Mutating a nanobody against PTS Man IIA from Lactobacillus

The target, PTS Man IIA, has the sequence: MYNIVIASHGPFAEAMKNSVKLFFPDERKITTVSIGEKGLTSFQTDLDKIFNSIEGQSTLFLVDLSYGTPFNEIAKRIFLVKNDSDIIAGANMPTLIEAINMRNQGYSLQEVIPRLMNISKLQTYSEKLKKIQNNPEDE

The starting nanobody, numbered sequentially rather than by an antibody scheme, is: EVQLVESGGGLVQAGESLRLSCAASGSTSGIFIMGWYRQPPGKQREGVAAIIVNGVLFYAESVKGRFAISKANAKNTVYLQMNSLRPEDTAVYYCKVHRLARAYWGQGTQVTVSS

Co-folded model of the target and the binder:
């Protein structure tokens, strides 16, 4: 059972956690950390507390952006721990919901990452219409 | 799976330099951190230096200004240039990579720095 940590610039991480409670009101092991006006040192302190609390446990990190302070600070700390961990950047509500679903079904972190990469893709209505139009017409 | 092959260790005198290399092979797509740990005699392993996929570097305080990490992207190879070596740098040096939520370790290469 892996932990989920959501990290962001500003309140995005907390908003995602609060929003997902509509679907999973009793869900645990979802932690948020944000870099904001208090700056880098405050963020680093909060992140160090999180890494101490998740010691010995596999952890999935969801971050807002590929290039940013949350990503870089988490990656440095992942290198320094023995746990299996990974980072998904550009995380969104479908990513978070599926991560919770798969965790509740007992999937390992290695099993979850490929499925999350697929579910997080944006899809246009035009692409769905192409799939419908390619179906056989016999009836 | 990832296979890691380290090289470049050896015996040197204090003040000299060594360059370690670690070549990653196998399923290398998705490696997002490559770097080095070391284990001094009678001590626990400690992180030395790492390079993140976006080029960001970090170093342990004890090696800043003396060690430099770099990566040859086309070869999936990470290097550790160790300058101004001191006897306290004596350790087994391990390559470590993270790929798809999993950490992989090399077998280690001995670095011995004599007075």
């Amino acid at each position: 059972m892996y932990n989920i940590v959501i990290a962001s610039h500003g309140p995005f991480a907390e908003a995602m956690k609060n929003s997902v409670k509509l679907f999973f009101p009793d869900e645990r092991k979802i932690t948020t950390v944000s870099i904001g006006e208090k700056g880098l040192t405050s963020f680093q302190t909060d992140l160090d507390k999180i890494f101490n609390s998740i010691e010995g446990q596999s952890t999935l990190f969801l971050v807002d952006l590929s290039y940013g302070t949350p990503f870089n600070e988490i990656a440095k700390r992942i290198f320094l721990v023995k746990n299996d961990s990974d980072i998904i950047a550009g995380a969104n509500m479908p990513t978070l919901i599926e991560a919770i679903n798969m965790r509740n079904q007992g999937y390992s972190l290695q099993e979850v990452i490929p499925r999350l990469m697929n579910i997080s893709k944006l899809q246009t209505y035009s692409e769905k219409l192409k799939k419908i139009q390619n179906n056989p017409e016999d009836e | 799976e990832v296979q890691l092959v380290e090289s470049g260790g050896g015996l040197v005198q204090a003040g000299e330099s060594l360059r370690l290399s670690c070549a990653a092979s196998g399923s290398t797509s998705g490696i997002f951190i490559m770097g080095w740990y070391r284990q001094p005699p009678g001590k626990q392993r400690e992180g030395v230096a790492a390079i993140i996929v976006n080029g960001v570097l970090f170093y342990a305080e004890s090696v800043k200004g003396r060690f430099a990490i770099s990566k040859a992207n086309a070869k999936n190879t990470v290097y550790l240039q160790m300058n101004s070596l001191r006897p306290e740098d004596t350790a087994v040096y391990y390559c470590k990579v993270h790929r798809l939520a999993r950490a992989y370790w090399g077998q280690g290469t001995q670095v011995t720095v004599s007075s």

All structures and binding changes described here are computed predictions, not laboratory measurements.

1. The first round combines I33L, F58R and A101Q. In the starting binder, I33 (CDR1) rests against target A75, I78 and F79, and F58 (CDR2) against K76 and L80. A101 (CDR3) contacts target D86 and L109, and its backbone hydrogen-bonds to S85 and D86. Predicted affinity for this variant goes down sharply, so the starting sequence remains the working design. The variant has no reliable placement on the target. Arginine beside target K76 could be repelled, but no single mutation can be blamed.

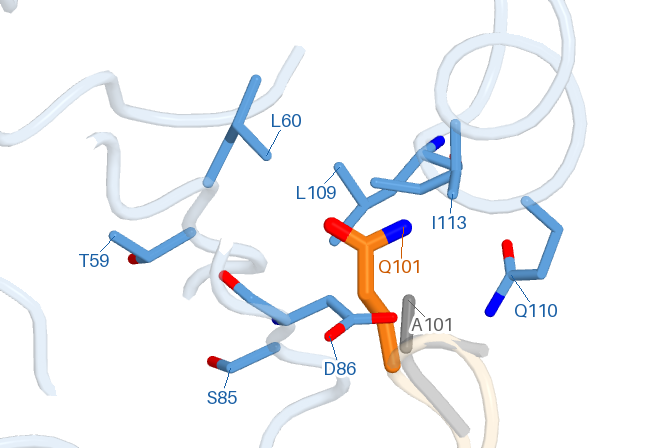
A101Q overlaid on the earlier pose near target S85, D86, L109 and Q110, with the old side chain gray, the new one orange and target residues blue. These views use one predicted model apiece and draw its polar contacts as dashes; the discussion ignores those that don't recur across predictions.

2. G35L adds a bulky side chain to a CDR1 glycine that only grazes target F79. Due to G35L, the predicted interaction is severely undermined, and the mutation is dropped. No dependable binding mode emerges. Glycine probably leaves room for the F79 ring, room that leucine would fill.

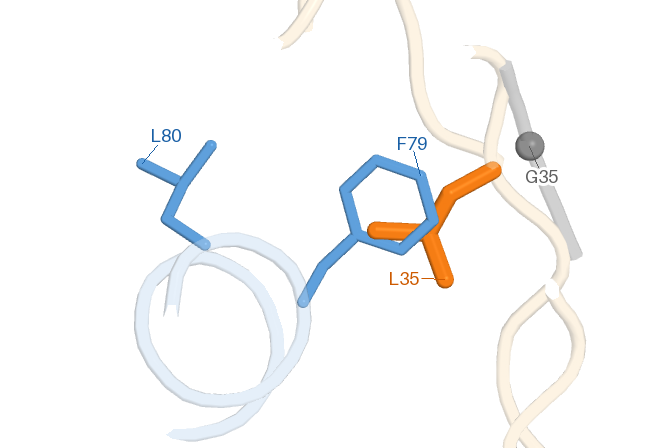
G35L overlaid on the earlier pose, with target F79 and L80.

3. G35S puts a small polar residue at the same position beside target F79. The G35S variant is thought to leave this binder far less able to bind the target, and glycine stays. Again the complex is not modelled with confidence. Even serine may be too large, or the backbone here may need glycine's flexibility.

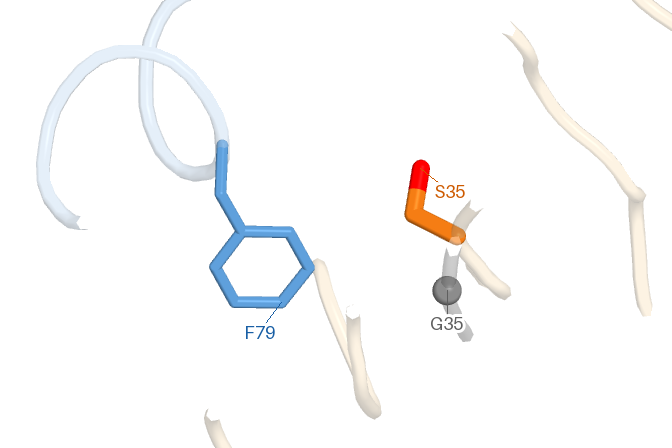
G35S beside target F79.

4. F32N replaces a CDR1 ring that lies against target I78, in a helix, and D86, in a strand. Computationally, the binder carrying F32N binds unfavorably compared with the working design, and it is set aside. Its position on the target is uncertain. A short polar amide is probably a poor cover for the nonpolar I78.

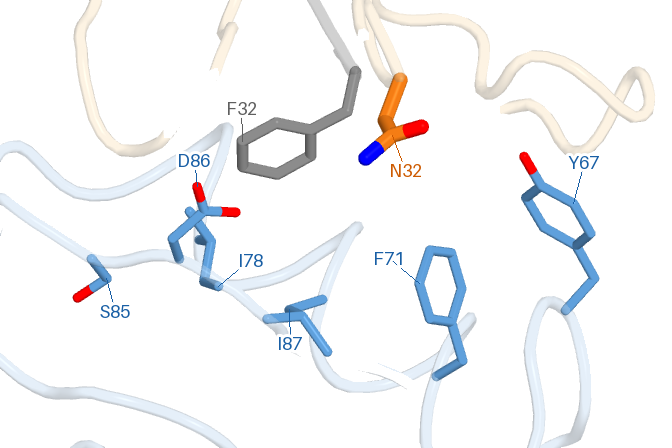
F32N with target I78, D86 and neighboring residues.

5. F58W enlarges the CDR2 ring that rests on target K76 and L80. Predicted affinity for the F58W variant goes up greatly, and it becomes the working design. Tryptophan keeps both partners and also reaches target F79, while binder A101 loses its packing against D86. The broader ring plausibly buries more of the helix, lying along both leucine and the hydrocarbon stem of lysine.

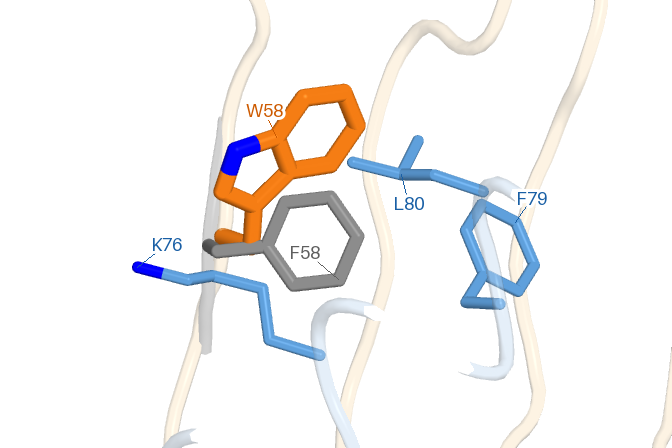
F58W with target K76, F79 and L80.

6. H98N shrinks a CDR3 histidine that, in the working design, contacts target I78 and F79. With H98N, the modelled interaction is essentially undisturbed, and the mutation is not adopted. Asparagine only brushes the same residues, which suggests that close packing by the histidine ring contributes little.

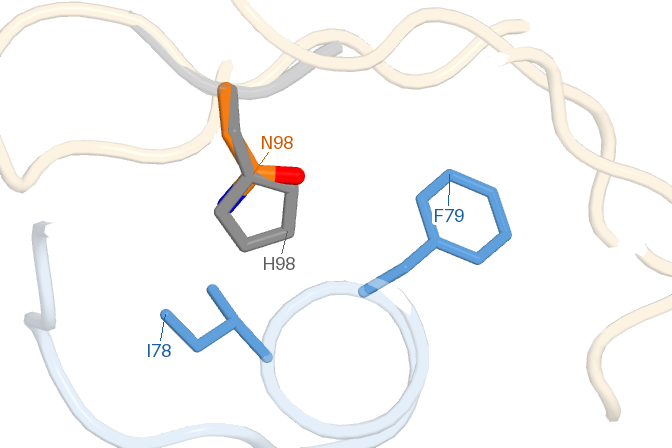
H98N with target I78 and F79.

7. N54V removes a CDR2 amide that hydrogen-bonds to target N72 and leans on Y67. The N54V variant is expected to leave this binder much less able to bind, so asparagine is retained. Valine makes no lasting contact with the target. Binder F32 also loses I78, although the backbone of binder L100 gains a hydrogen bond to D86. Valine's side chain cannot hydrogen-bond, and losing the link to N72 is a likely cause.

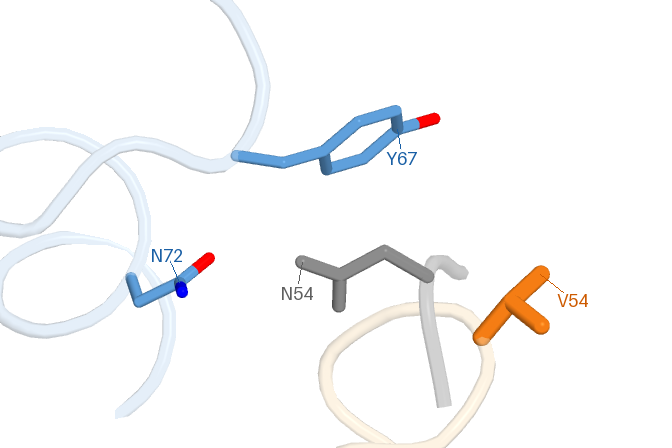
N54V with target Y67 and N72.

8. I52L moves the branch point of a CDR2 side chain that sits against target A75. Computationally, the binder carrying I52L compares unfavorably with the working design, which is unchanged. Leucine touches target N72 as well as A75, and the binder's L100 backbone again bonds to D86. These added contacts do not explain the decline; perhaps the position prefers a side chain branched close to the backbone.

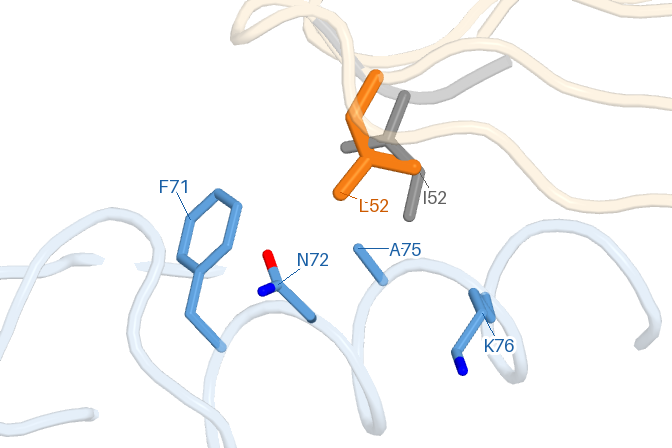
I52L with target F71, N72, A75 and K76.

9. This round combines I52L, W58F and R99G. Binder I52 contacts target A75, W58 covers K76, F79 and L80, and R99 in CDR3 has no consistent partner. Predicted affinity falls steeply, and none of these is carried forward. L52 meets target F71, N72 and A75, F58 meets N72 and K76 but leaves F79 and L80, and G99 skims D86. Binder H98 trades F79 for a hydrogen bond to the S85 backbone, F32 loses D86, and N54 loses its bond to N72. The drop agrees with rounds 5 and 8, which favor tryptophan and isoleucine, but the effect of R99G cannot be separated.

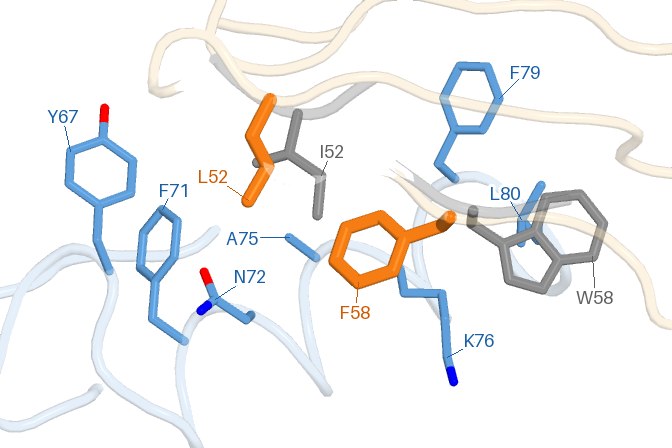
I52L and W58F with target N72, A75, K76, F79, L80 and their neighbors.

10. L100R puts a positive charge on a CDR3 residue that lightly touches target D86, Q110 and I113. The predicted interaction is about as strong with L100R as without it, and the working design stands. Arginine stays in glancing contact with target D86, Q110 and P114, while binder V56 gains N72 and N54 loses Y67. No salt bridge to D86 appears, which may be why the charge brings no benefit.

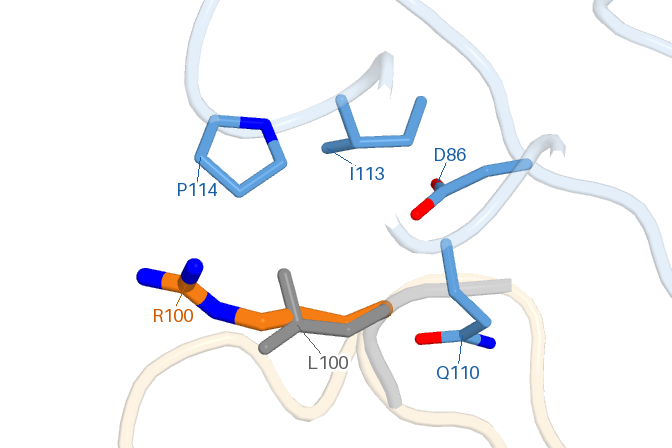
L100R with target D86, Q110, I113 and P114.

11. I33V, H98N and L100R are made together. Binder I33 lies against target A75, I78 and F79, H98 against I78 and F79, and L100 loosely near D86, Q110 and I113. This variant is thought to leave the binder better able to bind the target, and it becomes the working design. V33 keeps only F79, N98 keeps I78, and the R100 backbone hydrogen-bonds to D86. Elsewhere, binder F32 gains target I87, I52 gains N72 and V53 gains F71, while W58 loses F79 and A101 loses its backbone bond to S85. The smaller side chains may let the binder settle differently against the helix. H98N and L100R are each neutral alone, but I33V is untested alone, so the gain belongs to the combination.

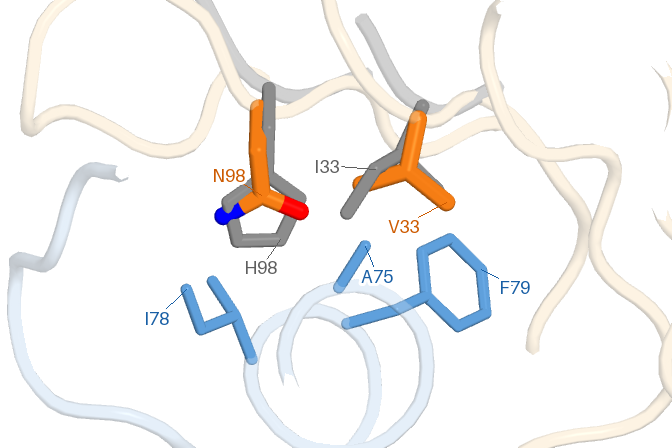
I33V and H98N with target A75, I78 and F79.

12. This round makes M34W, W58L and R102K. Binder M34 (CDR1) grazes target F79, W58 lies on K76 and L80, and R102 (CDR3) contacts Q110. Computationally, this binder fares far worse than the working design, and it is discarded. It finds no trustworthy position on the target. Leucine offers less surface than tryptophan at 58, and position 34 usually faces a nanobody's core, where tryptophan may not fit. The individual effects remain unresolved.

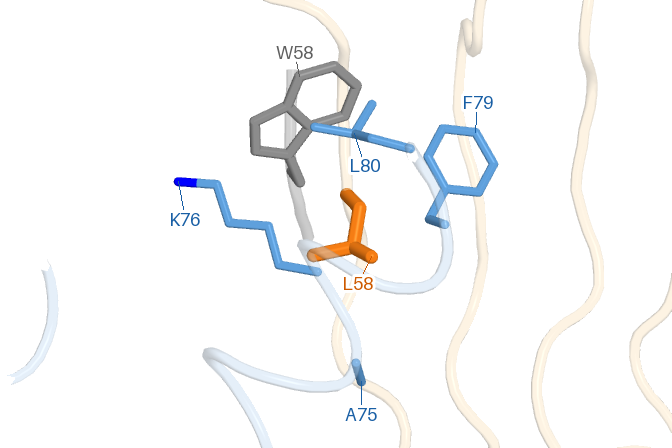
W58L with target A75, K76, F79 and L80.

13. R99G, by itself, removes a CDR3 side chain that has no stable contact with the target. Predicted affinity for the R99G variant goes up, and it becomes the working design. Glycine only skims target D86, while binder F32 gains A75 and R102 loses Q110. Direct contacts hardly account for the gain; glycine may let the loop adopt a better shape. This also suggests that R99G is not behind the decline in round 9, although the background differs.

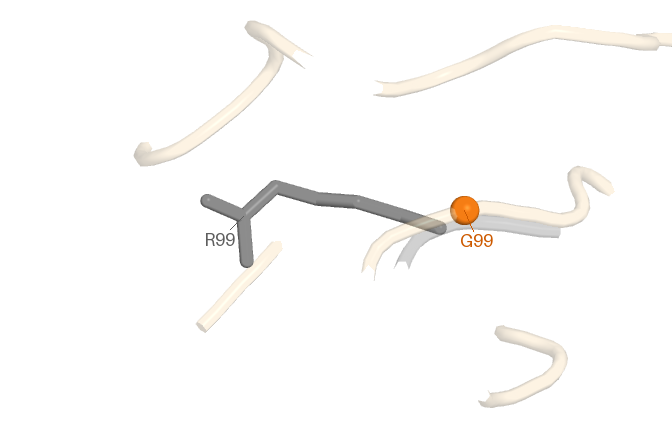
Close-up of R99G, with no target residue near enough to be drawn.

14. V56S makes a CDR2 residue that rests against target N72 smaller and more polar. Under V56S, the computed interaction is largely undisturbed, and valine is kept. Serine touches N72 only faintly, so this packing appears dispensable, in contrast to the hydrogen bond from binder N54.

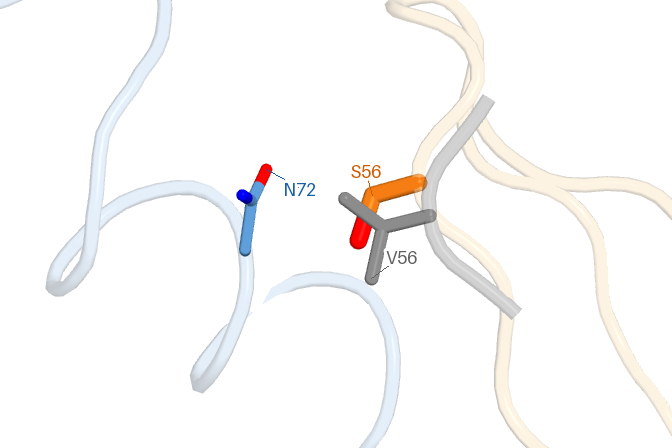
V56S beside target N72.

15. I52V shortens a side chain that now contacts target F71, N72 and A75. The I52V variant is expected to leave the binder about as able to bind, and it is not taken forward. Valine retains only A75, while binder V53 and N54 both pick up target Y67. Unlike leucine, valine shares isoleucine's branching next to the backbone, so shape may matter more here than reach.

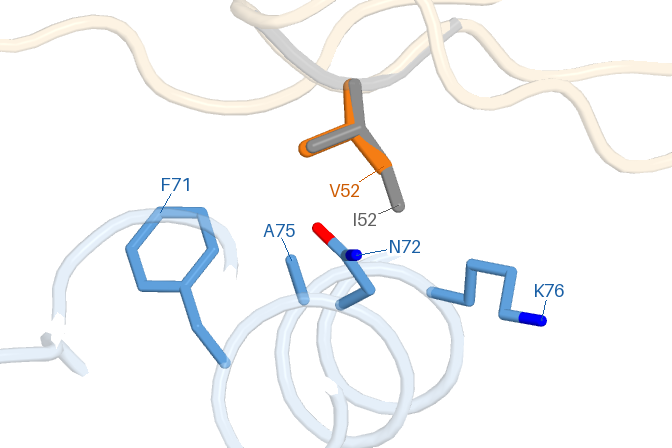
I52V with target F71, N72, A75 and K76.

16. G35A adds a single methyl group to the CDR1 glycine that grazes target F79. Computationally, the binder carrying G35A binds very unfavorably compared with the working design, and glycine is kept. No reliable complex is predicted. Leucine, serine and alanine all bring large losses, suggesting that the space by F79, or the local backbone, tolerates no side chain.

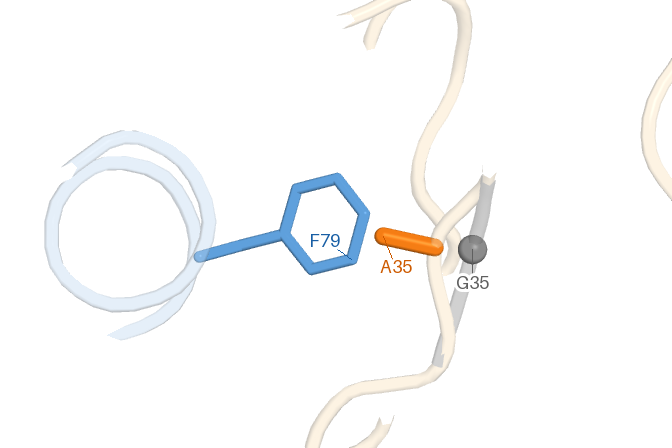
G35A overlaid on the earlier pose, beside target F79.

The best design is the one from round 13, carrying I33V, F58W, H98N, R99G and L100R. Its interface is modelled with confidence, and it is predicted to bind far better than the starting nanobody. Its sequence is: EVQLVESGGGLVQAGESLRLSCAASGSTSGIFVMGWYRQPPGKQREGVAAIIVNGVLWYAESVKGRFAISKANAKNTVYLQMNSLRPEDTAVYYCKVNGRARAYWGQGTQVTVSS

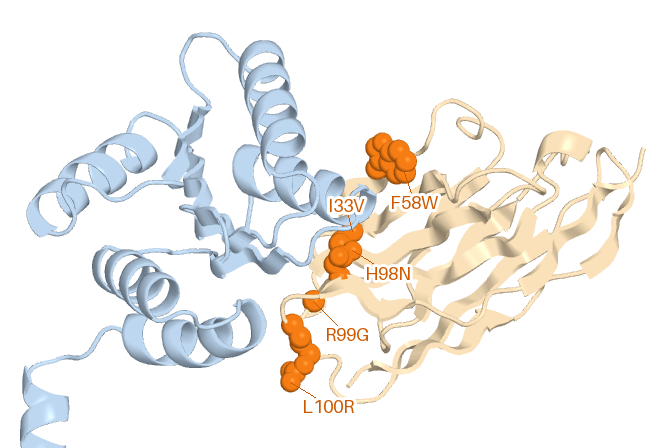
The final complex, with the target pale blue, the binder pale orange and the side chains that differ from the start as orange spheres.

The predictions favor a binder built around the target helix running from F71 to L80. Target F79 is surrounded by binder V33, Y37, A50 and K96, with G35 apparently leaving it room. Binder Y37 and K96 also hydrogen-bond to the target backbone from F79 to V81, though neither they nor A50 are mutated here. Two aromatic residues flank this center: tryptophan at 58 over target K76 and L80, and phenylalanine at 32 over A75, I78, D86 and I87. Target N72 appears to want a hydrogen-bonding partner such as binder N54, and A75 suits isoleucine or valine at 52. In CDR3, the models favor glycine at 99, while A101 bonds through its backbone to target D86 and Q110. Binder positions 56, 98 and 100 tolerate the substitutions tried. The predictions argue against any side chain at 35, a small polar residue at 32, leucine at 52, valine at 54, and giving up the tryptophan at 58.